# Mutating a minibinder against malonate decarboxylase holo-ACP synthase

The target is malonate decarboxylase holo-ACP synthase from Actinomycetes.

Target sequence: MAGPAMTAVRPHDLVRLAAPEALLTGGAPGWVGDALARAPWVVVRRATATAGRLAVGVRGAGRHQRHAAEAPPAAVAGVVVPERLRSPPHHGPATGPVCRTRALAALHDLGPALDARKLVWGPVGSVGFELATGQPATGPDSDLDLIVRVLELPDPGWAADLLGGLTDAAARVDCLLETPAGAVALAELAGGPAQVVLRTADGPRLVTPAQVRAMCARRAGPVGG

Starting binder sequence: MKKEEAEKYLKEVVEQLKEDRKENKKEGKEKPSLGNHVYNEEEYEKYLDMFVEFYFSKILELDEDSSDEELERILNQIRQVKKAFIPF

Predicted starting complex, target first:
Amino acid sequence: MAGPAMTAVRPHDLVRLAAPEALLTGGAPGWVGDALARAPWVVVRRATATAGRLAVGVRGAGRHQRHAAEAPPAAVAGVVVPERLRSPPHHGPATGPVCRTRALAALHDLGPALDARKLVWGPVGSVGFELATGQPATGPDSDLDLIVRVLELPDPGWAADLLGGLTDAAARVDCLLETPAGAVALAELAGGPAQVVLRTADGPRLVTPAQVRAMCARRAGPVGG
Amino acid sequence: MKKEEAEKYLKEVVEQLKEDRKENKKEGKEKPSLGNHVYNEEEYEKYLDMFVEFYFSKILELDEDSSDEELERILNQIRQVKKAFIPF
Repeated sequence: MAGPAMTAVRPHDLVRLAAPEALLTGGAPGWVGDALARAPWVVVRRATATAGRLAVGVRGAGRHQRHAAEAPPAAVAGVVVPERLRSPPHHGPATGPVCRTRALAALHDLGPALDARKLVWGPVGSVGFELATGQPATGPDSDLDLIVRVLELPDPGWAADLLGGLTDAAARVDCLLETPAGAVALAELAGGPAQVVLRTADGPRLVTPAQVRAMCARRAGPVGG
Repeated sequence: MKKEEAEKYLKEVVEQLKEDRKENKKEGKEKPSLGNHVYNEEEYEKYLDMFVEFYFSKILELDEDSSDEELERILNQIRQVKKAFIPF
């Protein structure tokens, strides 16, 4: 009855809904129904949901069309993680990848180097959504949003080195370091700051890198976070 | 000049965040779940003010000897503030 891997979902995972009408409670904006009819997919939010439910977000066509909701387990049909979305599609064996936008081209061009670094990574945002759903979501000015999963907050030098590999892409690249404590922007950490914005389930917080590392260490205990 | 450029950009980001919030309210949307689960306007405004104050202080550290790379780094950090409020 319940969908797969409900306890394993993480922010940015994409969830396909078998019963998207479960999100259309009496207060949902009209565009939400239209969005779910086109693509019955939602994004896992960085938030705490009611016990047994998933905190999800519905993406509309406009940048301001975001609707926070909670999905019951029974509505879930499947989960796609960003790590499985690392290549644009092909039209057939004899053709190269289909790079409809500069953001998709950036993904194609950067993927081999990121794989060579042995990183656990994947696209999120509009690129991730488009690749998972098959529905156009990127436009000419879309960023390539990436996540890189790390067990602890890296030092600024490591961050600067990785950032340097991302600067000559076809689109602007934004990269989040997903740690056990939450997410930190790669570009922010690369600058050697006294404080960083940590994205947590309770919202963004200004913290020191040392505080983030301490939080990561507590969460990375025997169970790995 | 670099200081002024960074200040202008910070103001533009803040105005965009406020405009996005106003537009969501006009459409009858829920309380501010725009990008994050900040649950009331007072908390949202406190977080926004904290980020503005922090990055304004970083901007004051810029001077005529600052490199283009330092400026670009600060501009990118400010842009990441905007994305922190819209995580999906």

All structures and binding outcomes here are predicted by computation, and none is measured.

## Step 1

Q: Assume F51D is introduced into the binder. Is binding predicted to drop?

A: Yes, it is predicted to drop. F51, in binder helix 2, rests against the target's V197, P204 and L206. With aspartate there, the binder cannot be placed reliably, probably because a charged group suits this hydrophobic patch poorly. The starting design remains the incumbent, the best so far and the base for the next mutation.

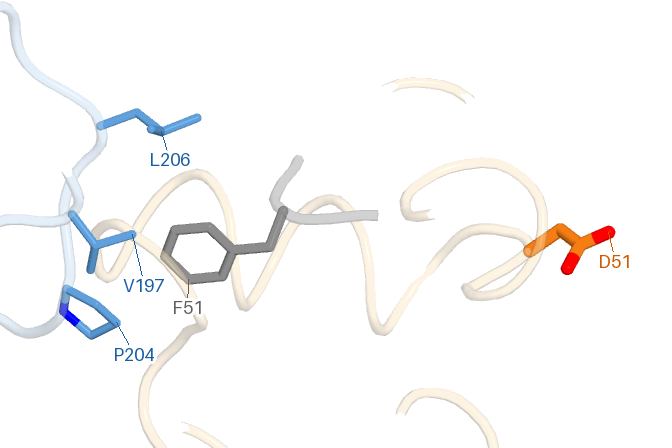
F51D is overlaid on the earlier pose, with the old side chain gray, the new one orange, and target V197, P204 and L206 blue. Here and below, any dashes link polar atoms that lie close in one sampled model; the discussion ignores those that don't recur across predictions.

## Step 2

Q: Could you tell me whether Y55H+F88L improves predicted affinity?

A: No, predicted affinity drops, and the incumbent stays. Y55 in binder helix 2 hydrogen-bonds to target E188, while the binder's last residue, F88, nestles among target V43, R45, G57, V58 and R66. The variant has no dependable pose. Smaller side chains may fall short at either site, but their effects cannot be separated here.

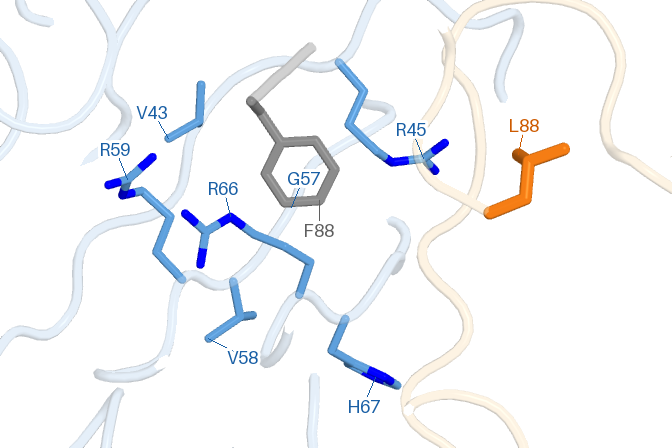
F88L is overlaid on the earlier pose among target V43, R45, G57, V58 and R66.

## Step 3

Q: Does K29S reduce the binder's predicted affinity?

A: No, it raises predicted affinity, and K29S is carried forward. In this binder loop, lysine hydrogen-bonds to the backbone of target H64, whereas serine bonds to that of R66. Binder N24 takes over the H64 bond, and binder E27 gains bonds to target W31 and Q65, although binder H37 and A84 lose contacts. The shorter side chain may let its neighbours settle closer to the target.

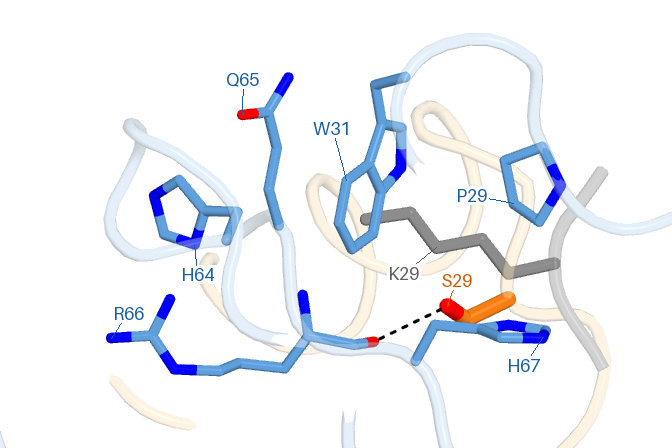
K29S is shown near target W31, H64, Q65 and R66.

## Step 4

Q: Does Q77H reduce modelled binding?

A: No, modelled binding holds. Either side chain leans from binder helix 3 against target E188, which suggests that histidine does much the same job. Binder Q80 adds a hydrogen bond to target R199 without clear benefit, and the mutation is not kept.

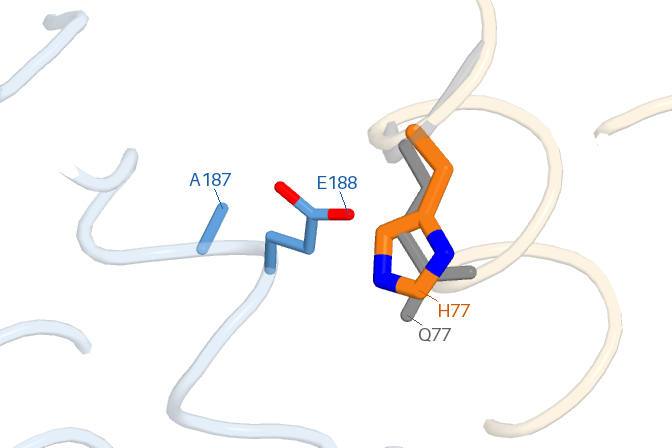
Q77H is shown beside target A187 and E188.

## Step 5

Q: Is H37Y expected to hurt binding?

A: No, predicted binding is essentially unchanged. H37, in a binder loop, hydrogen-bonds to the backbone of target A201 and touches D202 and G203. Tyrosine instead lies against target G203 and P204, apparently an even trade. The incumbent keeps histidine.

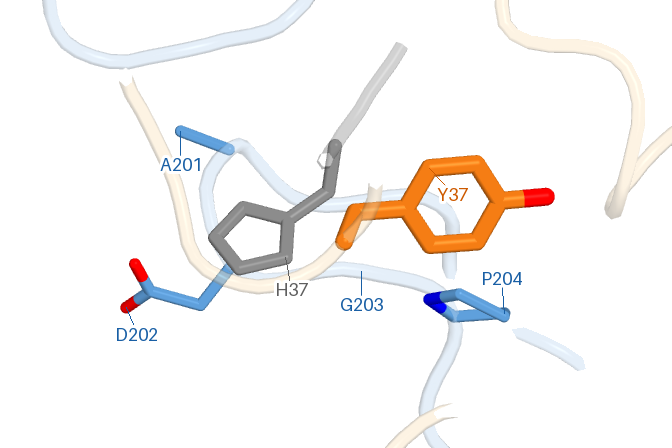
H37Y is shown with target A201, D202, G203 and P204.

## Step 6

Q: Suppose E23R+R79K is introduced. Is binding predicted to fall?

A: Yes, it is predicted to fall sharply, so neither mutation is kept. E23 in binder helix 1 touches target H64. R79 in binder helix 3 forms a salt bridge with target D174 and lies against R172 despite their like charges. The variant's placement is uncertain, so its contacts cannot show whether the charge reversal, the loss of arginine's broad tip, or both are responsible.

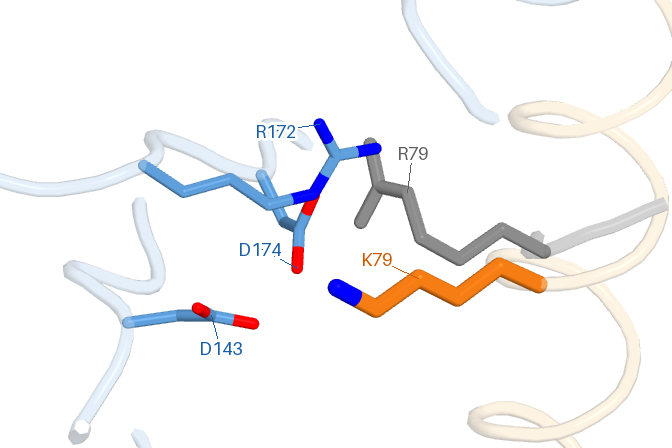
R79K is shown with target D143, R172 and D174.

## Step 7

Q: Could you say whether H37F improves computed affinity?

A: No, computed affinity is steady, and the incumbent stands. Like tyrosine, phenylalanine meets target G203 and P204 and gives up the bond to A201. Binder A84 also regains contact with target R199. Both ring swaps suggest that histidine's hydrogen bond is replaceable.

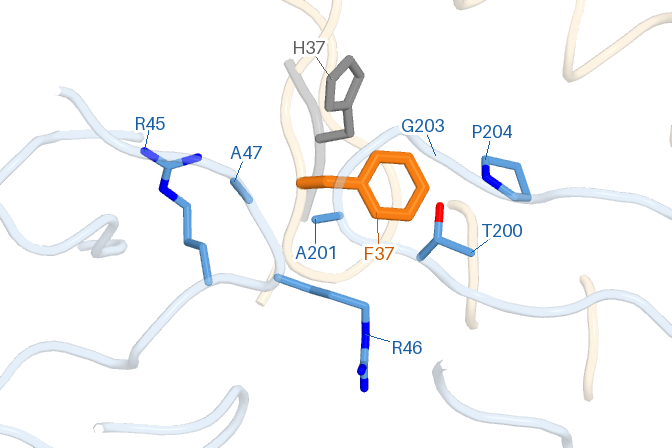
H37F is shown near target R45, A201, G203 and P204.

## Step 8

Q: Does R79K+P87E reduce predicted affinity for the target?

A: Yes, predicted affinity declines, and the pair is set aside. Binder K79 bridges to target D143 instead of D174 and remains near the positive R172. In the binder's tail, P87 touches target R66, while E87 forms salt bridges with target R46 and R199. New salt bridges evidently guarantee no gain. Losing the D174 pairing or proline's rigidity may matter, but neither mutation is tested alone.

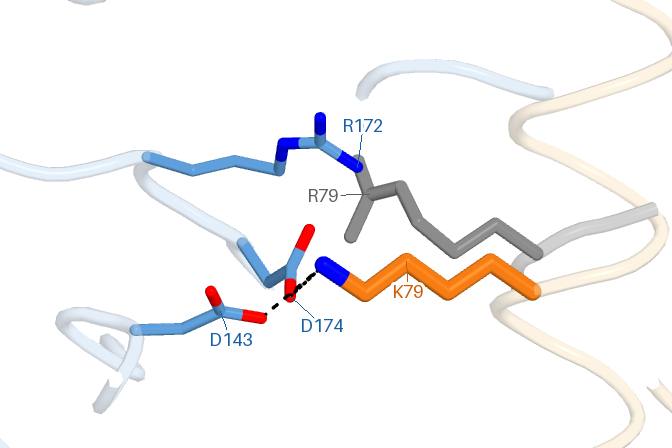
R79K appears beside target D143, R172 and D174.

## Step 9

Q: Does E27K reduce computed binding?

A: Yes, computed binding weakens, so the incumbent keeps E27. This helix 1 glutamate hydrogen-bonds to target Q65 and, through its backbone, to target W31. Lysine rests on target P29 instead, and the pose shifts. Binder D20 loses its salt bridge to target R63, and binder E23 and N24 let go of target H64. These losses seem to outweigh a new contact between binder F85 and target P204.

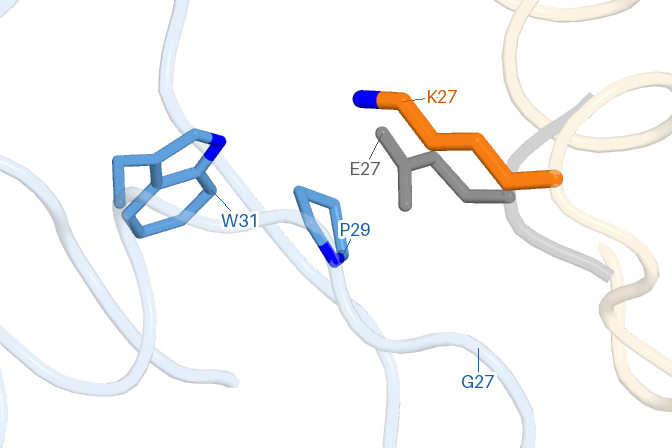
E27K is shown near target G27, P29 and W31, with the old binder overlaid on the new pose.

## Step 10

Q: Does Q16S hurt predicted binding?

A: No, predicted binding stays about level. Q16 in binder helix 1 only grazes target R63, and serine makes no lasting contact, so there seems little to lose. The incumbent is unchanged.

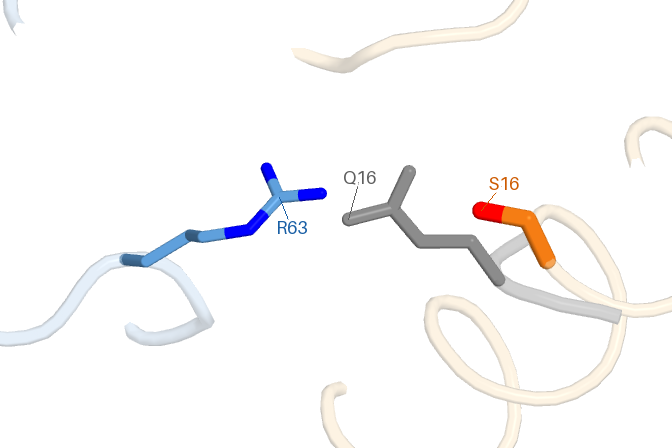
Q16S is shown near target R63.

## Step 11

Q: Assume N24Q is made. Is binding predicted to drop?

A: No, it is predicted to rise, and N24Q joins K29S in the incumbent. From binder helix 1, both amides hydrogen-bond to the backbone of target H64 and R66, but the longer glutamine also presses against H64, which may explain the gain. Nearby, binder Q16 settles against target R63, binder E27 bonds to target W31 by its side chain instead of its backbone, and binder S29 loses its bond to target R66.

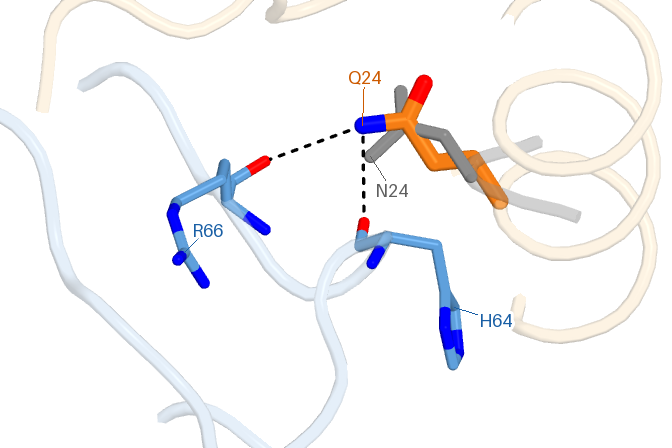
N24Q is shown with target H64 and R66.

## Step 12

Q: Would you tell me whether E27K+R79H improves modelled affinity?

A: No, modelled affinity drops, and both are discarded. Binder E27 hydrogen-bonds to target W31, H64 and Q65, whereas lysine merely brushes that region. Binder H79 hydrogen-bonds to target R172 and D174 but lacks arginine's salt bridge. E27K is unfavourable alone in step 9, so it probably contributes, while histidine's share is unknown.

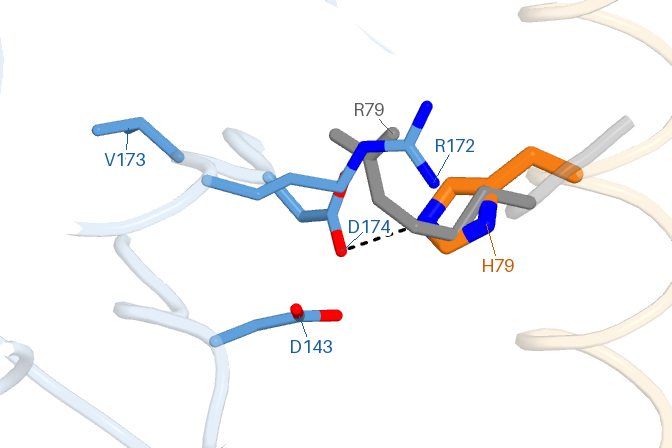
R79H is shown with target D143, R172, V173 and D174.

## Step 13

Q: Does Y47D+F51I reduce the binder's expected affinity?

A: No, it raises expected affinity greatly, and both helix 2 mutations enter the incumbent. Binder D47 keeps tyrosine's contact with target P204 and adds a salt bridge to R205. Binder F51 touches target V197 and P204 at this stage, and isoleucine reaches L206 as well. Elsewhere, binder S29 and G35 gain hydrogen bonds to target H67 and R45, respectively. Charge pairing and a closer hydrophobic fit may both help, but neither mutation can be credited alone.

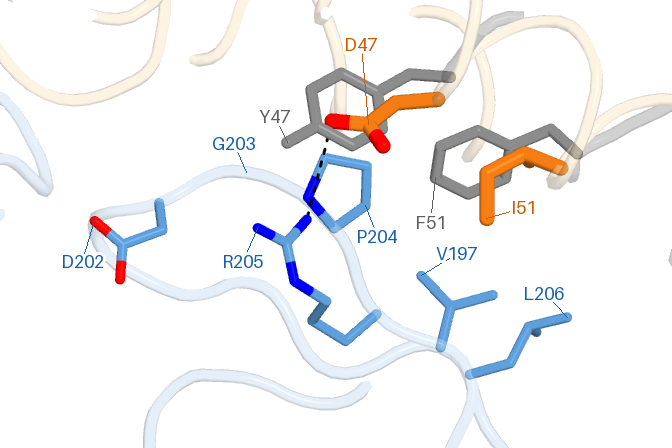
Y47D+F51I is shown against target V197, P204, R205 and L206.

## Step 14

Q: Does F88M reduce predicted binding?

A: Yes, predicted binding falls steeply, and the incumbent keeps F88. That residue fits among target V43, R45, G57, V58, R66 and H67, with its backbone hydrogen-bonded to R59 and R66. Methionine retains only the packing against V43 and R66, and the bonds from binder S29 and G35 also vanish. A flexible chain seems a poor substitute for a broad, flat ring here.

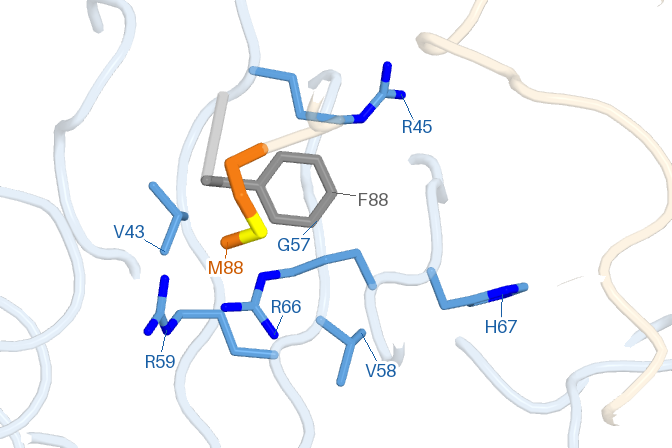
F88M is shown among target V43, R45, G57, R59 and R66.

## Step 15

Q: Is S29L predicted to hurt binding?

A: Yes, it is predicted to hurt badly, so serine stays. Leucine cannot make serine's hydrogen bond to target H67 and touches target P29 instead. The binder loop's contacts change too: S33 gains a bond to target R66, N36 replaces G35 in bonding to target R45, and N36 loses its backbone bond to target A201. As serine also outranks lysine, this position appears to suit a small polar residue.

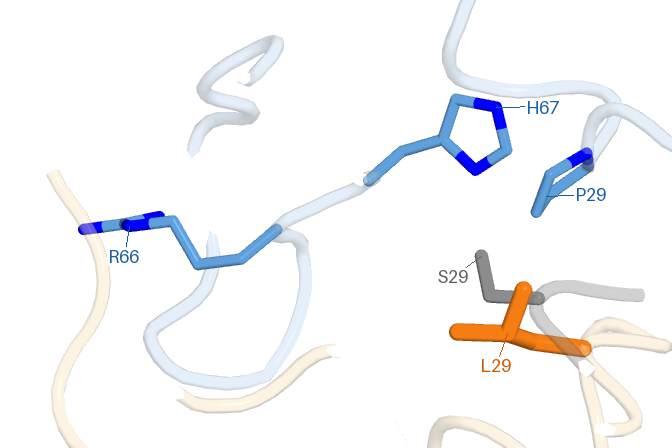
S29L is shown with target P29, R66 and H67.

## Step 16

Q: Suppose F88L is introduced alone. Is binding predicted to drop?

A: Yes, it is predicted to drop a long way, and the incumbent stands. Leucine touches target V43, G57, R59 and R66 and keeps the backbone bond to R59, but loses R45, V58, H67 and the bond to R66. As with methionine, binder S29 and G35 lose their bonds. Hydrophobicity without the ring's size and shape appears insufficient.

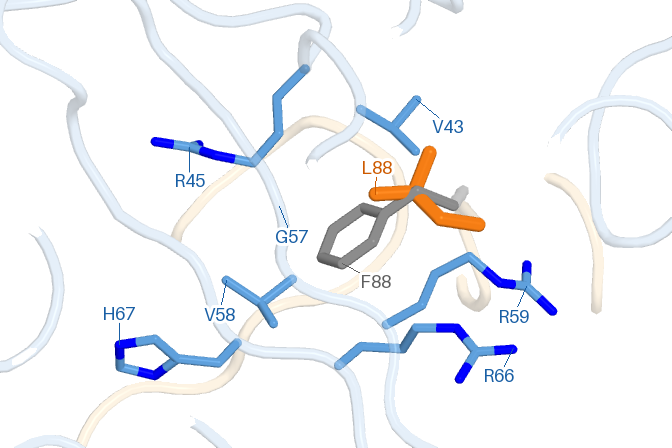
F88L is shown among target V43, R45, V58, R59, R66 and H67.

## What the target wants from a binder

The best design overall carries N24Q+K29S+Y47D+F51I. It is predicted to bind far better than the start, and its interface is modelled with confidence.

Final binder sequence: MKKEEAEKYLKEVVEQLKEDRKEQKKEGSEKPSLGNHVYNEEEYEKDLDMIVEFYFSKILELDEDSSDEELERILNQIRQVKKAFIPF

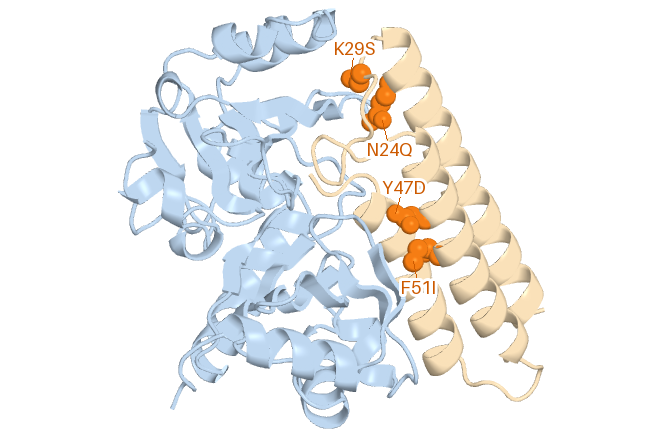
The whole final complex shows the target in pale blue and the binder in pale orange, with the side chains of N24Q+K29S+Y47D+F51I as orange spheres.

On binder helix 2, the predictions favour hydrophobic side chains, with M50, I51 and F54 covering the target patch formed by V197, P204 and L206. Aspartate at binder position 47, tested only alongside I51, pairs with target R205 beside that patch. Aspartate at position 51, within it, is disfavoured.

On helix 1 and the following loop, they favour hydrogen bonding: glutamine at 24 for the backbone of target H64 and R66, glutamate at 27 for target W31 and H64, and a small serine at 29 for target H67. On helix 3, binder R79 and K83 meet the acidic target patch of D143, D145 and D174. Arginine is the safer choice at 79, although it is only ever replaced alongside another mutation. Binder positions 16, 37 and 77 tolerate the substitutions tried.

At the binder's tail, the predictions strongly favour phenylalanine at 88 for the site around target V43, R45 and R66. They argue against methionine or leucine there, lysine at 27, and bulky side chains at 29.